# Substitutions in a nanobody designed against a pesticin immunity protein

The target was a pesticin immunity protein from Massilia, possibly a single domain of it.

Target sequence: MLAAAFVAAPACAADLTSYFPASGAAQFLVANFDLASIRSSFGPRRTLEQRTFASLGLVPTKVTQDEIEFDGADWLYSLKVLRRGDLNGDGIEDLEVCFVDKAKGASYNSQQALLVTRYSDSSLAVALRFAVTGCETFAN

Starting nanobody (VHH, 116 residues): QVQLVESGGGLVRTGGSLRLSCAASGSISKILGTKWYRQAPGLQREWIATILSDGKVAYASSVEGRFTGSRENEETVYLYLNNLEPEDTAVYYCEVVLEGSRRNYWGQGTQVTVSS

Co-folded model of the target and the binder:
């Protein structure tokens, strides 16, 4: 019955290039995710010069192995890394991320599934066009 | 409960330097980051730097290139103020963000005065 699913061991790990840390990928995004790479109406307001959570003065109020949350007075933002790997087939590690943007005291509550990649040790991580569906769509 | 103590302020001439410190104690929750603010008389409090738990630092454009933040350990951060100008005269505050807390904690502040 058992397929050779033992491939769960380190298949092709030597051929995958990653510019993400091996652990703490969600925390890494606080200072290293380019918020300008997503639509301007989603997430915190940013400028050309202040494009990361950290540079906007935002510090997570919760950090786990796979999640960061920014629980502020008027807004909640969260990012959860759902999985990682070469998700678009270009040989460079990507993250599938669920990004939540919720207004407090209002009905706005939205989430987006993002494919996030990073192309070098000197560049910010950027979101690519949606190709993933791991994030629940907010219905209410 | 968390107690915060800022220190290192003082009177300095234009062009001078100071090192501010923010020391947290009494906390059992993980500190996720420390933010520096300043408030000059008659003005609103201005964010100037964020020092994350992994040591990464972000700066406001008004101080970038002159101020340097660093994390010594989980409880203690520094802010190095260089090339000070009279406009940098303010009370400097730190604020820590604790994991799982909806409250932020602030220090009492340390006065920086820059004379011409």
């Amino acid at each position: 019955m058992l397929a050779a699913a033992f491939v769960a061991a380190p298949a092709c790990a030597a051929d995958l290039t990653s510019y993400f840390p091996a652990s703490g990928a969600a925390q890494f995004l606080v200072a290293n995710f380019d918020l300008a790479s997503i639509r301007s109406s989603f997430g915190p307001r940013r400028t050309l010069e202040q494009r990361t959570f950290a540079s906007l003065g935002l510090v997570p109020t919760k950090v786990t192995q796979d999640e960061i949350e920014f629980d502020g007075a008027d807004w909640l933002y969260s990012l959860k890394v759902l999985r990682r790997g070469d998700l678009n087939g270009d040989g460079i590690e990507d993250l599938e991320v669920c990004f939540v943007d919720k207004a407090k005291g209002a009905s706005y509550n939205s989430q987006q599934a993002l494919l996030v990649t990073r192309y070098s040790d000197s560049s910010l991580a950027v979101a690519l066009r949606f190709a993933v569906t791991g994030c629940e769509t907010f219905a209410n | 409960q968390v107690q915060l103590v800022e220190s290192g302020g003082g009177l300095v001439r234009t062009g001078g330097s100071l090192r501010l410190s923010c020391a947290a104690s009494g906390s059992i929750s993980k500190i996720l980051g420390t933010k520096w603010y300043r408030q000059a008389p008659g003005l609103q409090r201005e964010w100037i730097a964020t020092i994350l738990s992994d040591g990464k630092v972000a700066y406001a454009s008004s101080v970038e290139g002159r101020f340097t933040g660093s994390r010594e350990n989980e409880e203690t951060v520094y802010l190095y103020l260089n090339n000070l100008e009279p406009e940098d005269t303010a009370v400097y505050y730190c604020e820590v963000v604790l994991e799982g807390s909806r409250r932020n904690y602030w220090g009492q502040g340390t006065q920086v005065t820059v004379s011409s």

The target site comprised helical residues (Q27, F28, V30–N32, A54, S55), loop residues (E49, Q50, G57, V59, P60) and a strand (T61–V63). Numbering runs sequentially along each chain, without an antibody scheme. All structures were predicted, and all binding outcomes were computed from them rather than measured. Each mutant was compared with the reference, the best design up to that point. Substituted residues always belong to the nanobody.

## L52->W and Y59->N

In CDR2, L52 rested against target V30 and V59, while Y59 grazed target Q50. The mutant was predicted to bind worse and was not kept. It had no reliable pose. Tryptophan may have been too large for this hydrophobic patch, although the second substitution could also have contributed.

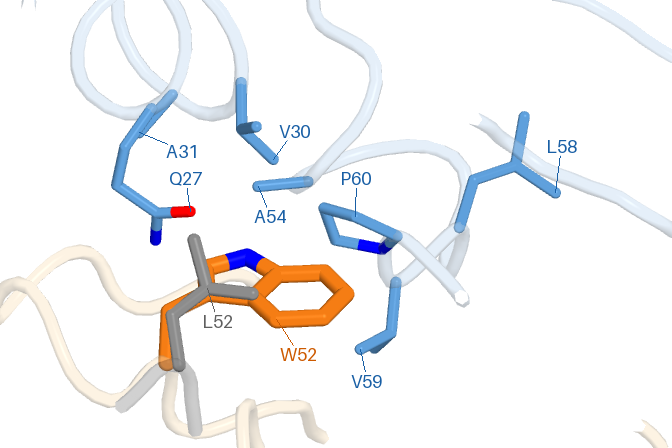
L52->W overlaid on the reference pose near target V30, V59 and P60, with the old side chain gray, the new one orange and target residues blue. In every panel, a dashed line is a polar contact in that particular model; the description keeps to bonds found in a majority of the models.

## G33->N, K56->V and L98->T

G33 (CDR1) and L98 (CDR3) lightly touched target V59 and T61, respectively, and K56 (CDR2) lay against target A31. These substitutions were predicted to diminish binding, so the reference stood. The nanobody could not be placed confidently. One possibility was that position 33 lacked room for a side chain.

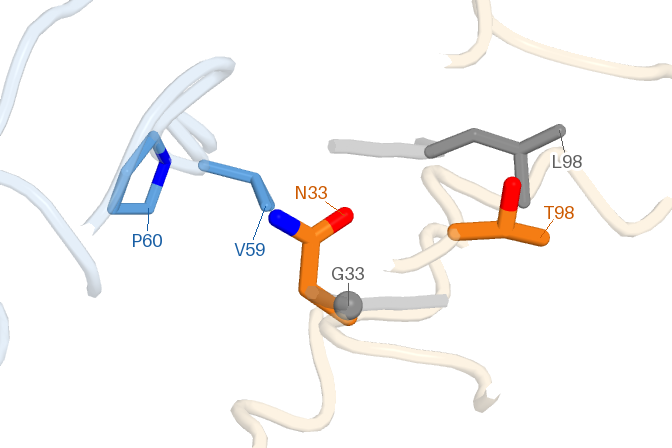
G33->N and L98->T overlaid on the reference pose beside target V59 and P60.

## D54->N and K56->S

In CDR2, D54 skimmed target Q27 and K56 contacted target A31. The pair was predicted to stabilize the complex and was carried forward. N54 now packed against Q27, whereas S56 only brushed A31. Two neutral residues may have suited this uncharged stretch of helix better than two charged ones.

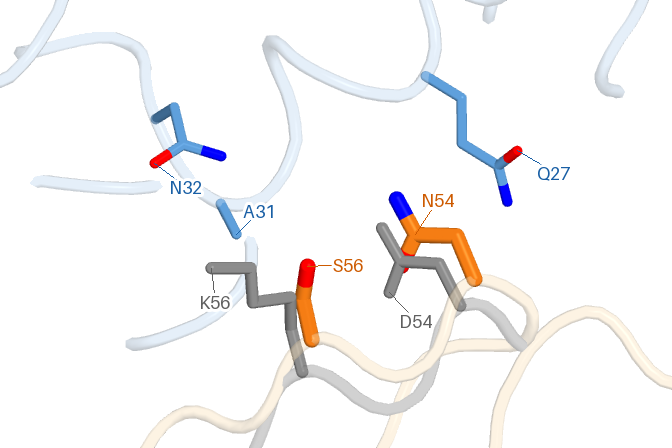
K56->S and D54->N with target Q27, A31 and N32.

## L52->V and R102->H

L52 sat on target V30 and V59, and R102 (CDR3) formed a salt bridge with target D71 while lying near the like charge of target K104. This mutant was predicted to bind more tightly and became the reference. V52 contacted target Q27 and V30, H102 had no persistent partner, and nanobody T50 gained packing against target A54. The smaller valine may have let CDR2 settle closer, and relief of repulsion may have offset the lost salt bridge.

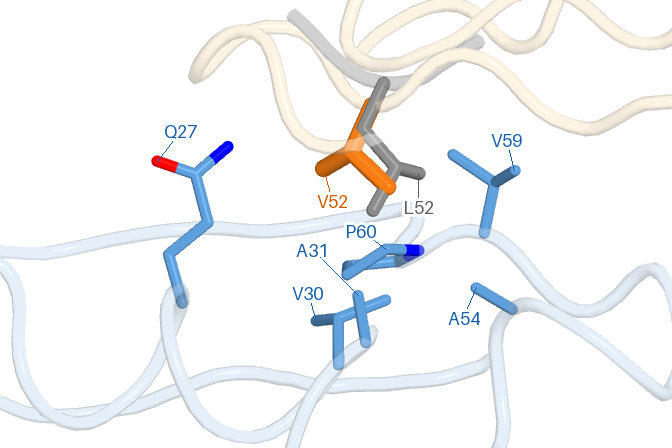
L52->V with target Q27, V30, A54 and V59.

## K30->R, L98->I and G100->N

K30 (CDR1) had no lasting contact. In CDR3, L98 grazed target T61, and G100 shared a backbone-to-backbone hydrogen bond with it. The three substitutions were predicted to boost binding and were retained. R30 gained a hydrogen bond to the backbone of target V63, while I98 and N100 preserved the earlier contacts. Arginine's long reach and multiple donors offered a plausible explanation, though its effect was not isolated.

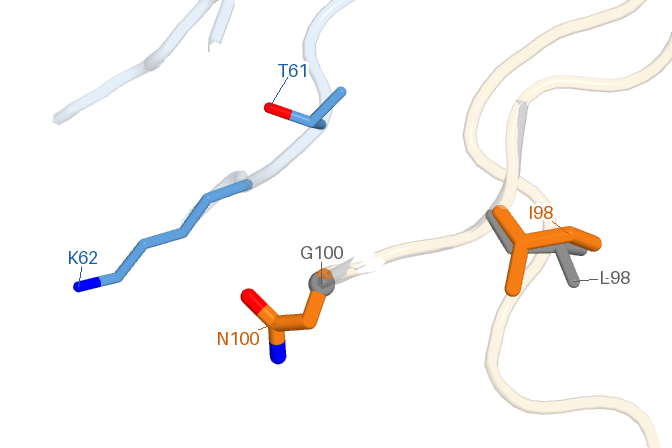
G100->N and L98->I with target T61 and K62.

## G33->D, T50->R and S56->R

G33 brushed target V59, T50 (CDR2) packed against target A54 and hydrogen-bonded to its backbone, and S56 skimmed target A31 and N32. The mutant was predicted to bind far worse and was discarded. No dependable pose emerged. Three larger, charged residues probably fitted poorly against this uncharged surface.

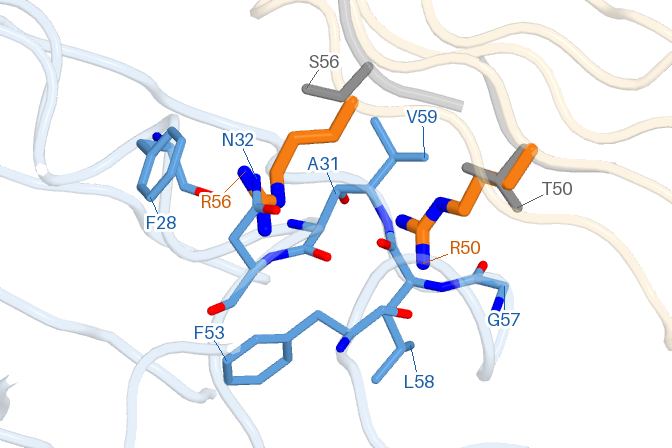
T50->R and S56->R overlaid on the reference pose near target A31, N32, G57 and V59.

## V52->E and S53->G

V52 lay against target Q27 and V30, and its CDR2 neighbor S53 hydrogen-bonded to Q27. These substitutions were predicted to destabilize the complex greatly and were dropped. The binding mode became uncertain. Glutamate would have brought a charge to a hydrophobic contact, and glycine has no side chain with which to bond Q27.

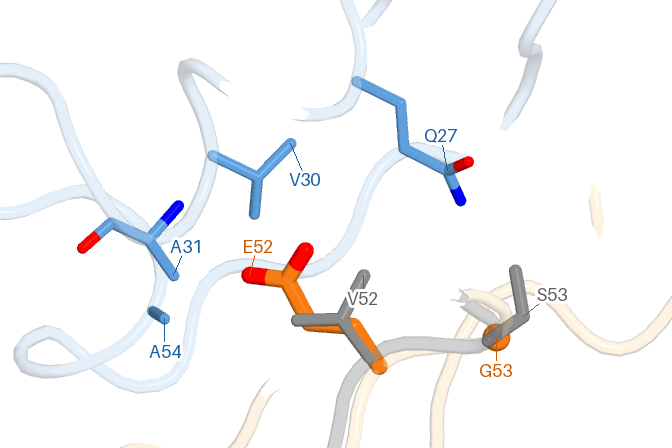
V52->E and S53->G overlaid on the reference pose near target Q27 and V30.

## R30->M, V97->Y and N100->V

R30 bonded to the target V63 backbone, V97 (CDR3) rested on target V59 and T61, and N100 paired with the T61 backbone. Binding was predicted to diminish sharply, leaving the reference unchanged. No pose was well supported. Methionine lacks arginine's hydrogen-bond donors, and tyrosine may have crowded the strand.

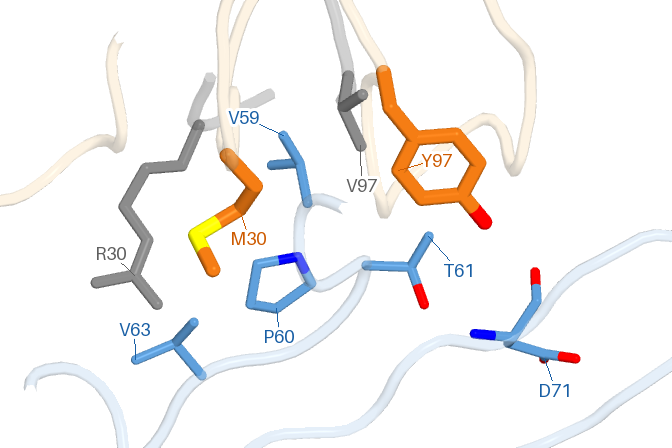
V97->Y and R30->M overlaid on the reference pose near target V59, T61 and V63.

## V97->F and I98->Y

V97 contacted target V59 and T61, and I98 lightly touched T61. This mutant was predicted to bind much more weakly and was set aside. F97 still met V59 but lost T61, and Y98 had no stable contact. The aromatic rings apparently fitted this strand less well than the compact, branched side chains.

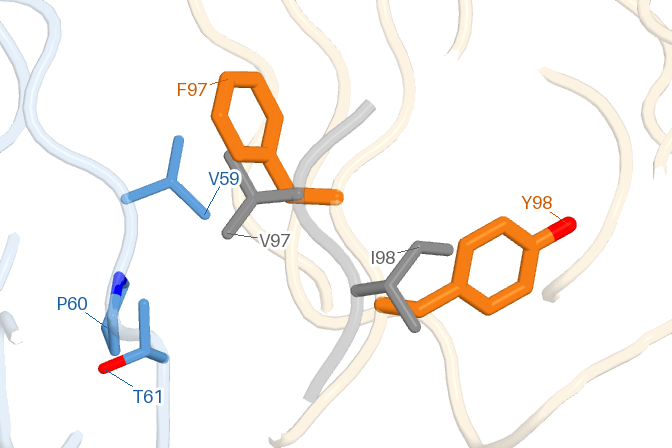
V97->F and I98->Y with target V59, P60 and T61.

## R30->I, L32->F and A58->E

R30 bonded to target V63, L32 (CDR1) lay along target P60 through V63, and A58 (CDR2) nestled against target A54 and S55. The combination was predicted to destabilize the complex severely and was not kept. The nanobody had no trustworthy placement. Isoleucine could not supply arginine's hydrogen bond, and both other substitutions added bulk at existing packing sites.

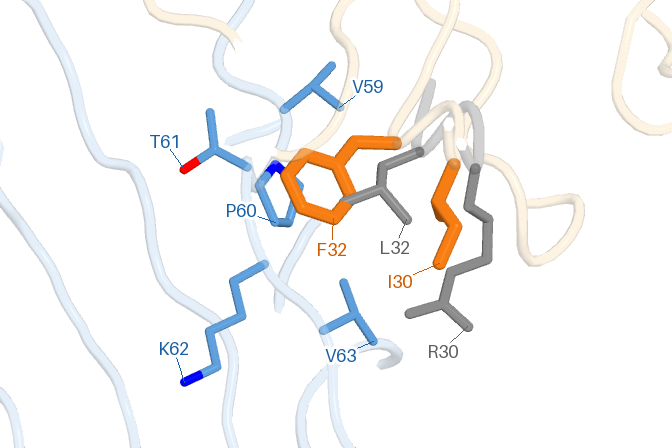
L32->F and R30->I overlaid on the reference pose along target V59 through V63.

## R30->Q and L32->A

R30 reached the target V63 backbone, and L32 covered target P60 through V63. The mutant was predicted to bind far more weakly, so the reference remained. Its pose was unreliable. Glutamine can donate hydrogen bonds but may have been too short, and alanine would have removed most of leucine's packing surface.

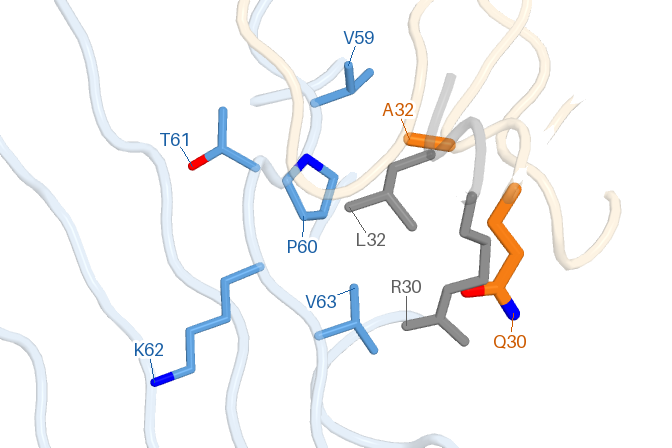
L32->A and R30->Q with target V59 through V63.

## R30->G and S53->Y

R30 and S53 hydrogen-bonded to target V63 and Q27, respectively. These substitutions were predicted to diminish binding greatly and were discarded. No convincing arrangement was found. Polar anchors on both the strand and the helix may have been lost together, since glycine offers no side chain and tyrosine carries its hydroxyl much farther out than serine.

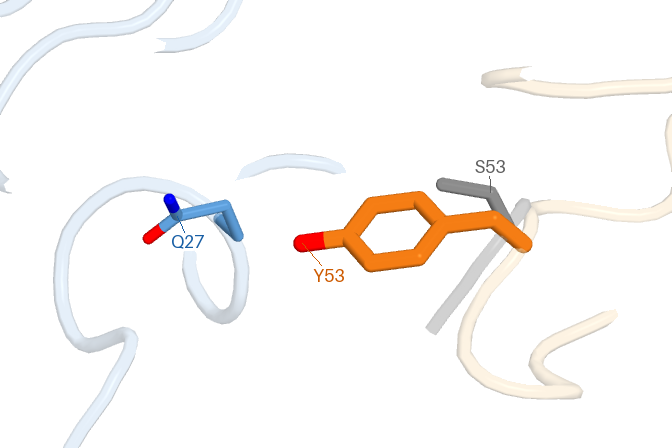
S53->Y with target Q27.

## S56->L and N100->Y

S56 grazed target A31 and N32, while N100 made its backbone bond with target T61. This mutant was predicted to bind much worse and was dropped. Its pose was unresolved, and the earlier contacts did not explain the loss. Tyrosine could in principle make the same backbone bond, so crowding or altered loop shape remained conjectures.

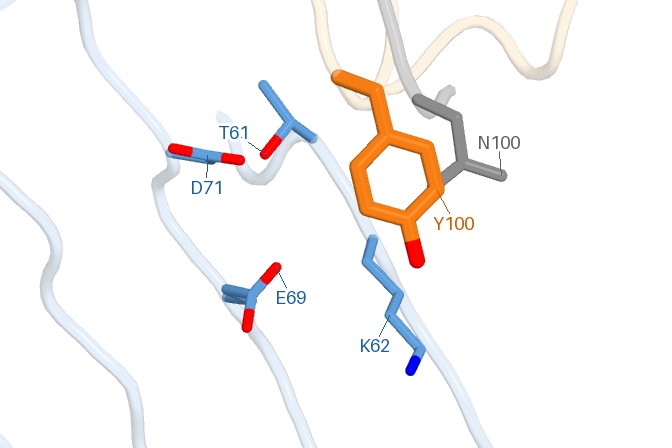
N100->Y overlaid on the reference pose near target T61, K62, E69 and D71.

## S53->E and V57->T

In CDR2, S53 hydrogen-bonded to target Q27, and V57 had no regular contact. The pair was predicted to stabilize the complex and gave the new reference. E53 kept a bond to Q27, and T57 brushed target A31. Nanobody H102 lost a contact with target D71 that had appeared in the preceding reference. Glutamate may have been a better acceptor for the glutamine amide, but the contacts changed too little to establish this.

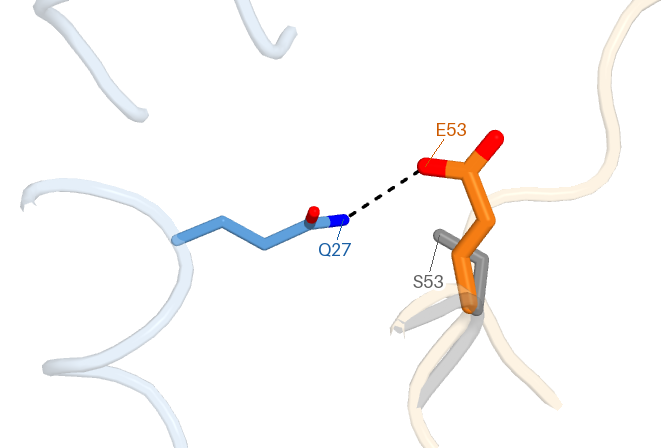
S53->E with target Q27.

## R30->Y and G33->D

R30 both packed against target V63 and bonded to its backbone, and G33 skimmed target V59. Binding was predicted to diminish steeply, and the mutant was not retained. It could not be positioned reliably. Tyrosine may have failed to reproduce arginine's bond, and aspartate would have placed a charge beside hydrophobic V59.

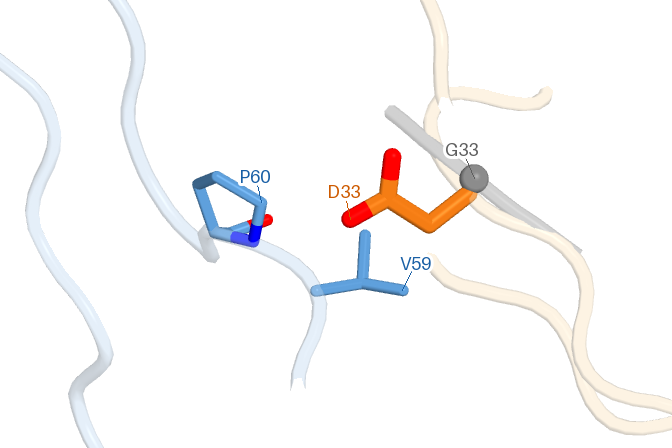
G33->D overlaid on the reference pose beside target V59 and P60.

## L32->Y and V52->F

L32 lay along target T61 through V63, and V52 met target Q27 and V30. The mutant was predicted to bind far worse, so the reference was unchanged. No credible pose was obtained. As with earlier aromatic substitutions at these positions, the rings may have exceeded the available space.

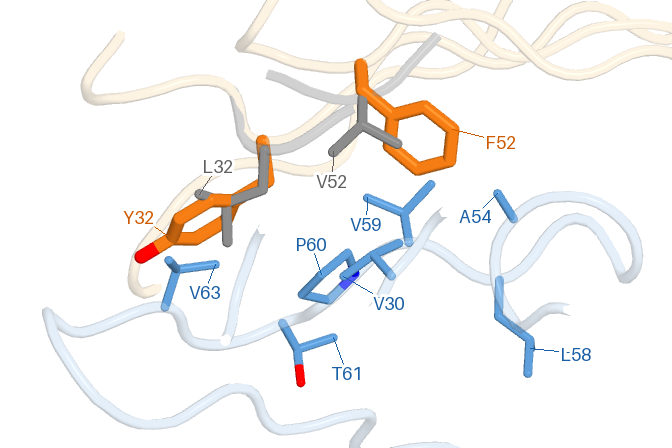
L32->Y and V52->F with target V30, V59, T61 and V63.

## The final design and the target's preferences

The best design was the S53->E and V57->T mutant, which also carried K30->R, L52->V, D54->N, K56->S, L98->I, G100->N and R102->H. It was predicted to bind far better than the starting nanobody, with a confidently modelled interface.

Final sequence: QVQLVESGGGLVRTGGSLRLSCAASGSISRILGTKWYRQAPGLQREWIATIVENGSTAYASSVEGRFTGSRENEETVYLYLNNLEPEDTAVYYCEVVIENSHRNYWGQGTQVTVSS

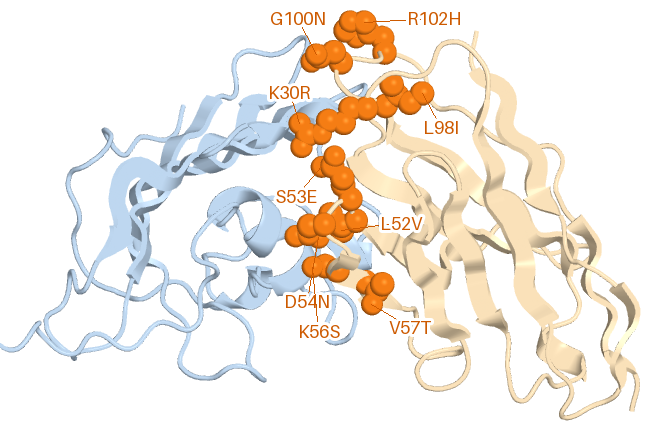
The final complex, with the target pale blue, the nanobody pale orange and side chains that differ from the start as orange spheres.

Because substitutions always came in groups, individual preferences were inferred. Along the target strand and adjoining loop, the predictions favored arginine at nanobody position 30 to reach the V63 backbone, leucine at 32 and valine at 97 for packing, and asparagine at 100, whose backbone paired with T61. Against target Q27 and V30, they favored compact valine at 52, a hydrogen-bonding glutamate at 53 and neutral asparagine at 54. Small T50 and A58 fitted against target A54, while unaltered nanobody K35 and framework W47 engaged target G57 and its surroundings.

The predictions disfavored mutants with aromatic rings at 32, 52, 53 or 97, a side chain at 33, or new charges at 50, 52 or 58, as well as every mutant that replaced R30. Overall, they favored modestly sized hydrophobic side chains, flanked by hydrogen bonds to Q27 and the target backbone.